# Side-chain edits in a nanobody against a pyruvyl transferase family protein

The target was a polysaccharide pyruvyl transferase family protein from Enterococcus faecium.

Target sequence: MKIGISTIVDYYNYGNRLQNYALQQVLYGMGHEVETIRNYYQNKSSNPSNKIYRVSLEIKNGTFISKIKNRRRNKRRQQKFIEFTRQNISETEYLINANTKDEELKNIGNKFDAFIIGSDKVWNYTFLRFSEFDFVTYSNRPKISYAASFGVSNIEESLKDLYRHGLTEIDYISVRVEAGNKIVKDLIGVNPPVVLDPTMLLTVNEWKILTKNSALHIQQNYVVTYFLGDMTSEYLSYIKSYVRKKI

Starting nanobody, numbered sequentially along the chain: QVQLQESGGGLVQPGGSLRLSCAASGFTSPPKLVSWVRQAPGEGREWVSRIWTSIDSIYYADSVKGRFTIARDNVKNTLYLLMDSLKSDDTAVYYCARSNVIGYHIDALLFWGQGTQVTVSS

All structures and changes in binding were computed predictions, not measurements.

## 1. Ile102Lys

Ile102Lys was predicted to bind worse than the template, the best design so far, here the starting nanobody. In CDR3, Ile102 had lain against target Glu132 and Leu162, its backbone hydrogen-bonded to Glu132. The lysine candidate could not be placed reliably, perhaps because a charge suited this partly hydrophobic site poorly.

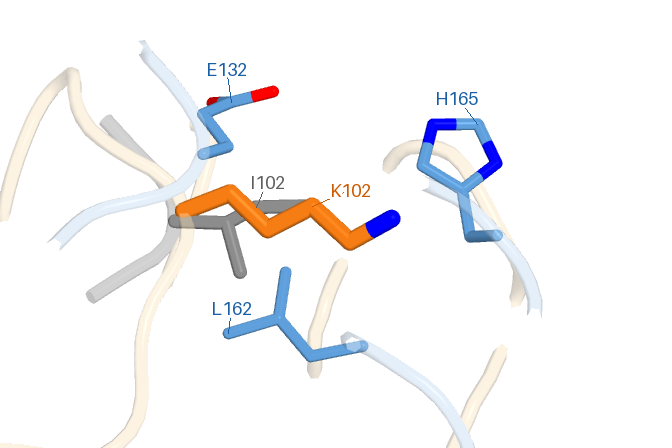
Ile102Lys overlaid on the template's pose, with the old side chain gray, the new one orange and target Glu132, Leu162 and His165 blue. The close-ups each come from a single predicted structure, whose polar contacts are dashed; the discussion ignores those that don't recur across predictions.

## 2. Leu110Phe

Relative to the template, Leu110Phe probably bound worse, according to the prediction. Leu110 of CDR3 had rested against target Asn43 and Ala98. Phenylalanine kept the hydrophobic character but gave no dependable complex, suggesting that a rigid ring fitted less easily.

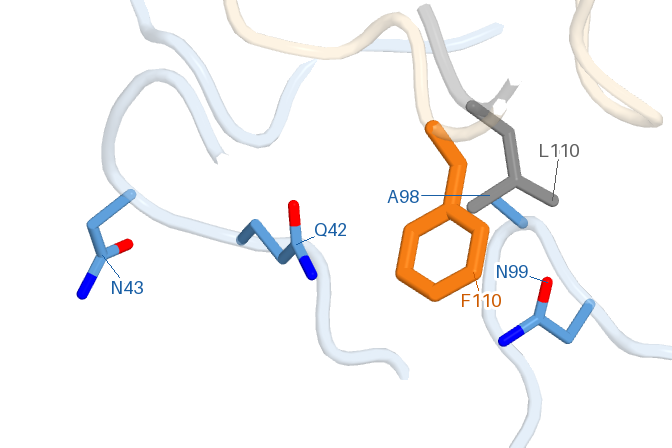
Leu110Phe with target Gln42, Asn43, Ala98 and Asn99.

## 3. Ala108Lys

In modelled binding, Ala108Lys made the nanobody inferior to the template. The small CDR3 alanine had contacted target Tyr41, whereas lysine left the binding mode uncertain. A long side chain may have been hard to accommodate there.

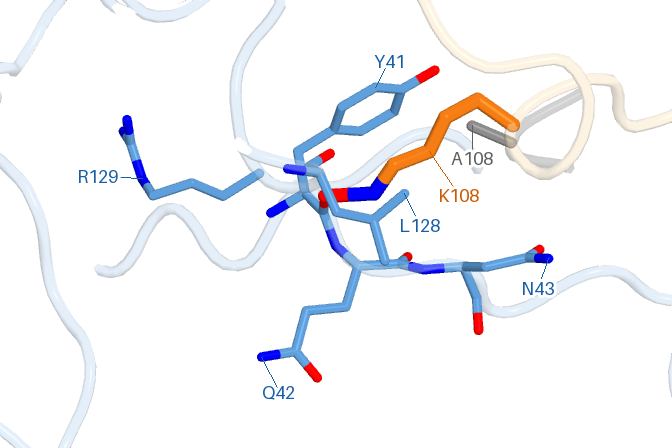
Ala108Lys with target Tyr41, Leu128 and Arg129.

## 4. Tyr59Gln

Tyr59Gln seemed to leave predicted affinity intact, and the template was kept. Both side chains at this CDR2 position touched target Ser158, which the nanobody's Trp47 also reached after the edit. The aromatic ring therefore appeared dispensable.

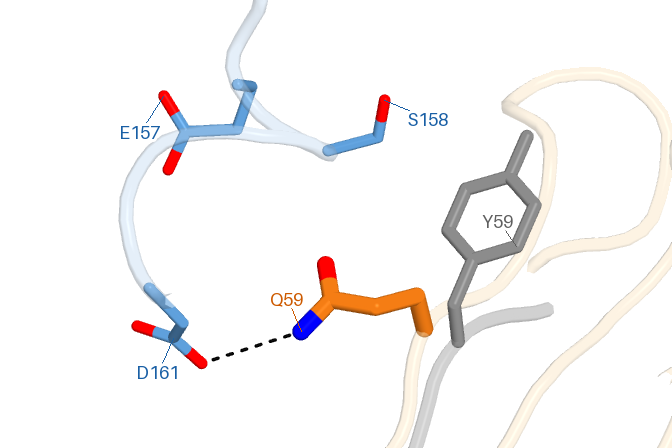
Tyr59Gln with target Glu157, Ser158 and Asp161.

## 5. Ser57Trp

When Ser57Trp was compared with the template, its computed binding was judged worse. Ser57 in CDR2 had sat against target Asp161 and hydrogen-bonded to it. Tryptophan removed the hydroxyl and added bulk, either of which could explain why no reliable arrangement emerged.

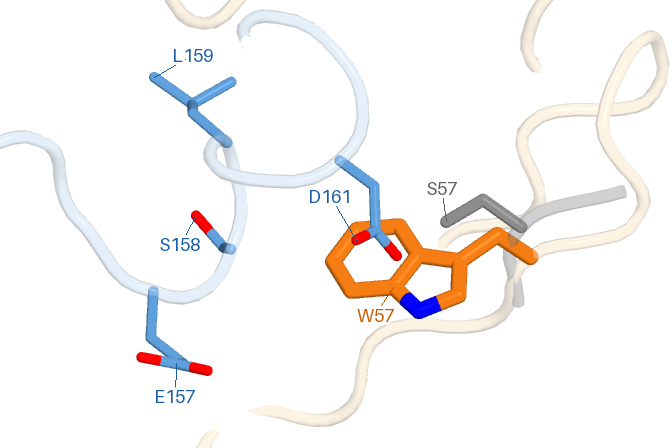
Ser57Trp with target Ser158, Leu159 and Asp161.

## 6. Leu110Tyr

Relative to the template, Leu110Tyr was expected to bind worse. Leucine's contacts with target Asn43 and Ala98 gave way to an uncertain interface. Tyrosine fared like phenylalanine despite its hydroxyl, pointing to the ring as the likely difficulty.

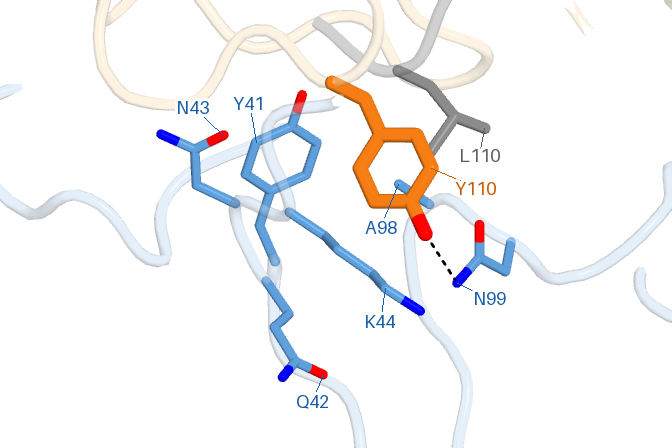
Leu110Tyr with target Asn43, Lys44, Ala98 and Asn99.

## 7. Ile55Tyr

In predicted binding, Ile55Tyr left the nanobody inferior to the template. Ile55 of CDR2 had nestled against target Asp161 and His165. The candidate's placement was doubtful, possibly because tyrosine needed more room than the compact isoleucine.

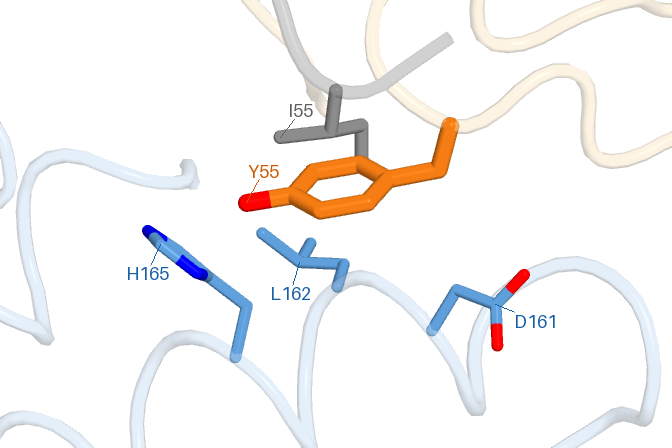
Ile55Tyr with target Asp161, Leu162 and His165.

## 8. Asp107Phe

Asp107Phe seemed to diminish computed affinity. Asp107 in CDR3 had touched target Leu128, a plausible partner for a hydrophobic ring, yet phenylalanine yielded no trustworthy complex. The lost charge or the added bulk may have been responsible.

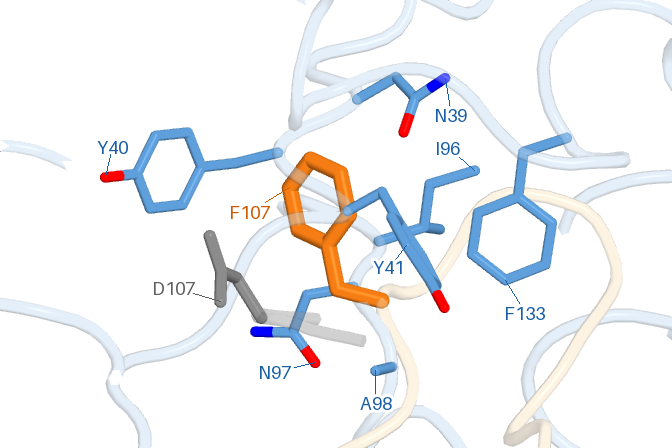
Asp107Phe overlaid on the template's pose, with target Tyr40, Tyr41, Ala98 and Phe133.

## 9. Asp107Glu

Set against the template, Asp107Glu was judged far better in predicted binding and became the new template. Residue 107 exchanged its contact with target Leu128 for a backbone-to-backbone hydrogen bond with target Ser45. The nanobody's His105 also gained a hydrogen bond to the backbone of target Phe127.

Glutamate kept the charge and added one methylene. Since neither new bond used its side chain, the benefit may have come from CDR3 settling differently.

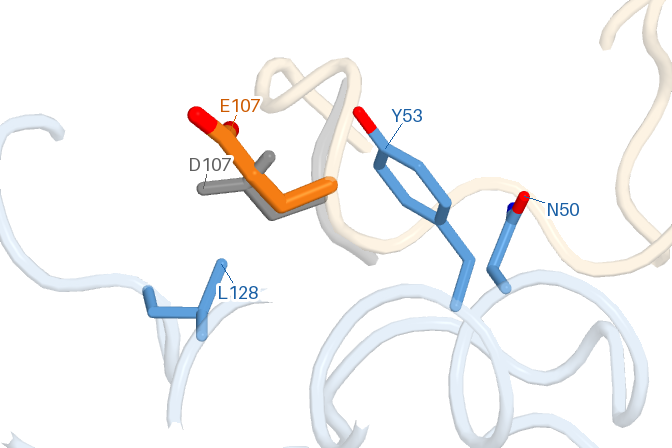
Asp107Glu with target Asn50, Tyr53 and Leu128.

## 10. Gly103Asn

Relative to the template, Gly103Asn was predicted to bind better, and it was carried forward. The CDR3 glycine had only grazed target Tyr41, while asparagine lay against target Ser131. Contacts of nanobody Val101 with target Tyr41 and of nanobody His105 with target Phe127 were lost. The added contact, or a less flexible loop, may have outweighed that lost packing.

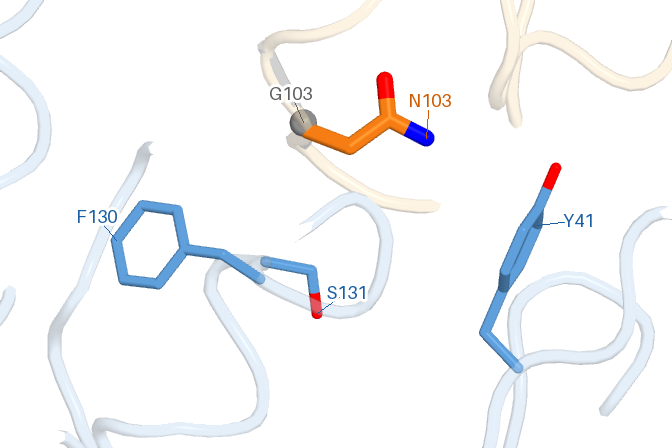
Gly103Asn with target Tyr41, Phe130 and Ser131.

## 11. Tyr104Val

In modelled binding, Tyr104Val made the nanobody superior to the template, and it too was retained. Tyr104 of CDR3 had contacted target Tyr125 and Leu159 and hydrogen-bonded to target Glu156. Valine gave up that bond and met target Phe130 and Leu159, suggesting that a compact hydrophobic fit mattered more. The nanobody's Asn103 meanwhile lost its contact with target Ser131.

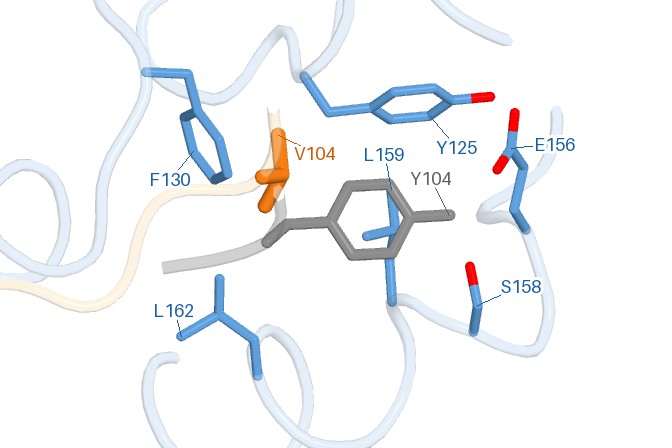
Tyr104Val with target Tyr125, Phe130, Glu156 and Leu159.

## 12. Arg50Glu

Arg50Glu seemed to diminish predicted affinity sharply. Arg50 in CDR2 had hydrogen-bonded to the backbone of target Ser158, and with glutamate no binding mode could be trusted. A shorter, oppositely charged side chain presumably could not replace arginine as a hydrogen-bond donor.

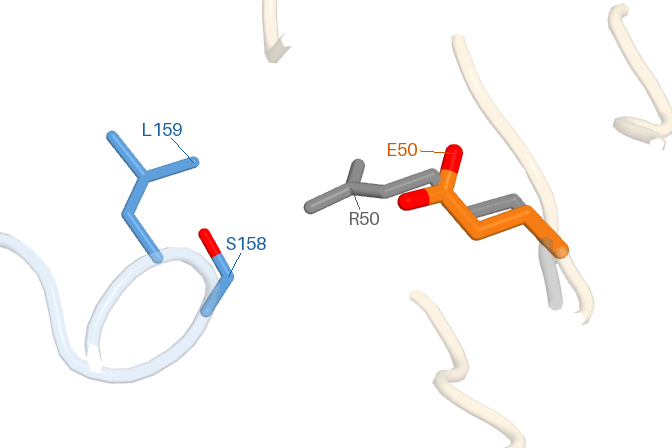
Arg50Glu overlaid on the template's pose, with target Ser158 and Leu159.

## 13. Ala108Leu

Compared with the template, Ala108Leu was judged worse in computed binding. Leucine kept alanine's contact with target Tyr41, added a backbone hydrogen bond to it and reached target Leu128. These gains did not explain the result, although the earlier lysine candidate also suggested a preference for a small residue.

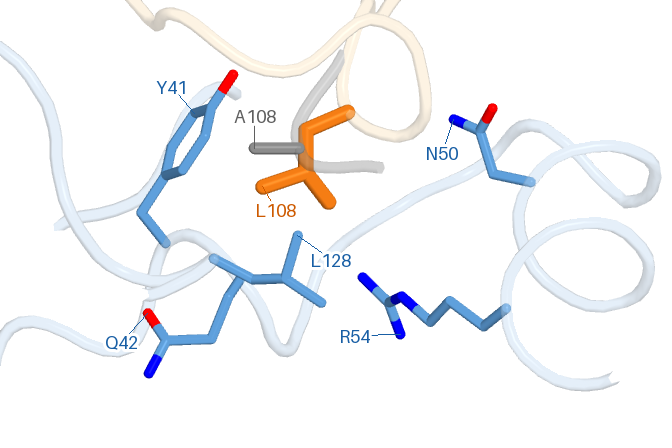
Ala108Leu with target Tyr41, Gln42 and Leu128.

## 14. Ile102Val

Relative to the template, Ile102Val was expected to bind far worse. Valine preserved the backbone hydrogen bonding to target Glu132 and still touched target Glu132 and Leu162, so the contacts did not account for so large a drop. Being one carbon smaller, it may have filled the site less snugly.

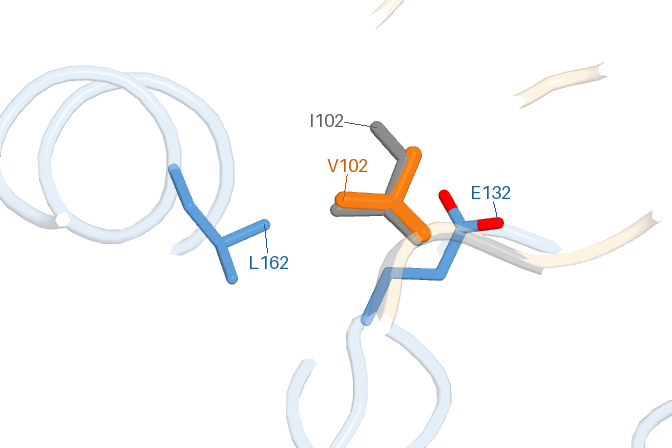
Ile102Val with target Glu132 and Leu162.

## 15. Ser99Gly

In predicted binding, Ser99Gly put the nanobody on par with the template, and it was not adopted. Ser99 of CDR3 had only brushed target Ala98, and glycine made no lasting contact, so there was apparently little to lose.

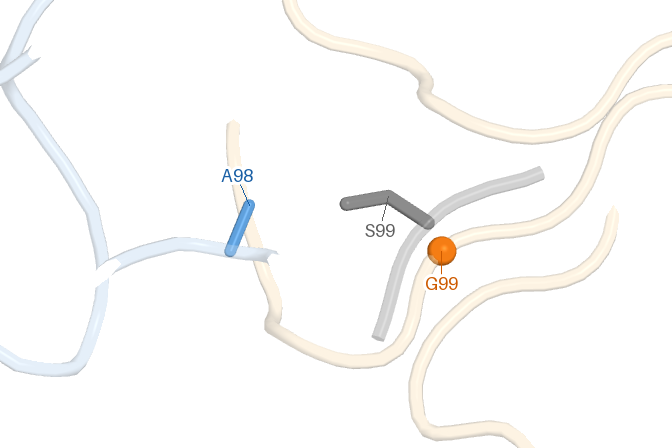
Ser99Gly with target Ala98.

## The best design and what the predictions favored

The best design was Gly103Asn+Tyr104Val+Asp107Glu, which had a confidently modelled interface and was predicted to bind far better than the starting nanobody.

Final sequence: QVQLQESGGGLVQPGGSLRLSCAASGFTSPPKLVSWVRQAPGEGREWVSRIWTSIDSIYYADSVKGRFTIARDNVKNTLYLLMDSLKSDDTAVYYCARSNVINVHIEALLFWGQGTQVTVSS

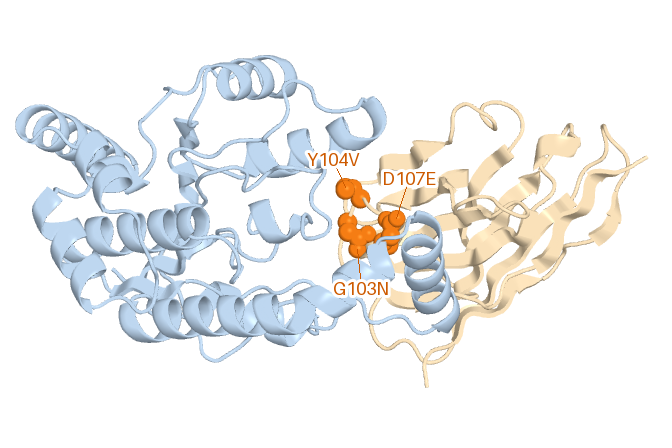
The final complex, with the target pale blue, the nanobody pale orange and the side chains of Gly103Asn+Tyr104Val+Asp107Glu as orange spheres.

CDR3 carried much of the interface. The predictions favored isoleucine at 102 against target Glu132 and Leu162, compact valine at 104 against target Phe130 and Leu159, small alanine at 108 beside target Tyr41, and leucine at 110 near target Ala98. They also preferred asparagine at 103 and glutamate at 107. Neither held a steady target contact in the final complex, so both may have acted through loop shape. The nanobody's Val101 and His105 added packing and hydrogen bonding, respectively, but were never varied.

In CDR2, the predictions favored arginine at 50 and serine at 57 as hydrogen-bond partners for target Ser158 and Asp161, and isoleucine at 55 beside target His165. Position 59 tolerated glutamine.

On the nanobody, they argued against aromatic rings at 55, 57, 107 and 110, larger residues at 108, charge reversal at 50, and lysine or even valine at 102. Overall, they favored closely fitting aliphatic side chains and hydrogen bonds to the target's backbone over added bulk.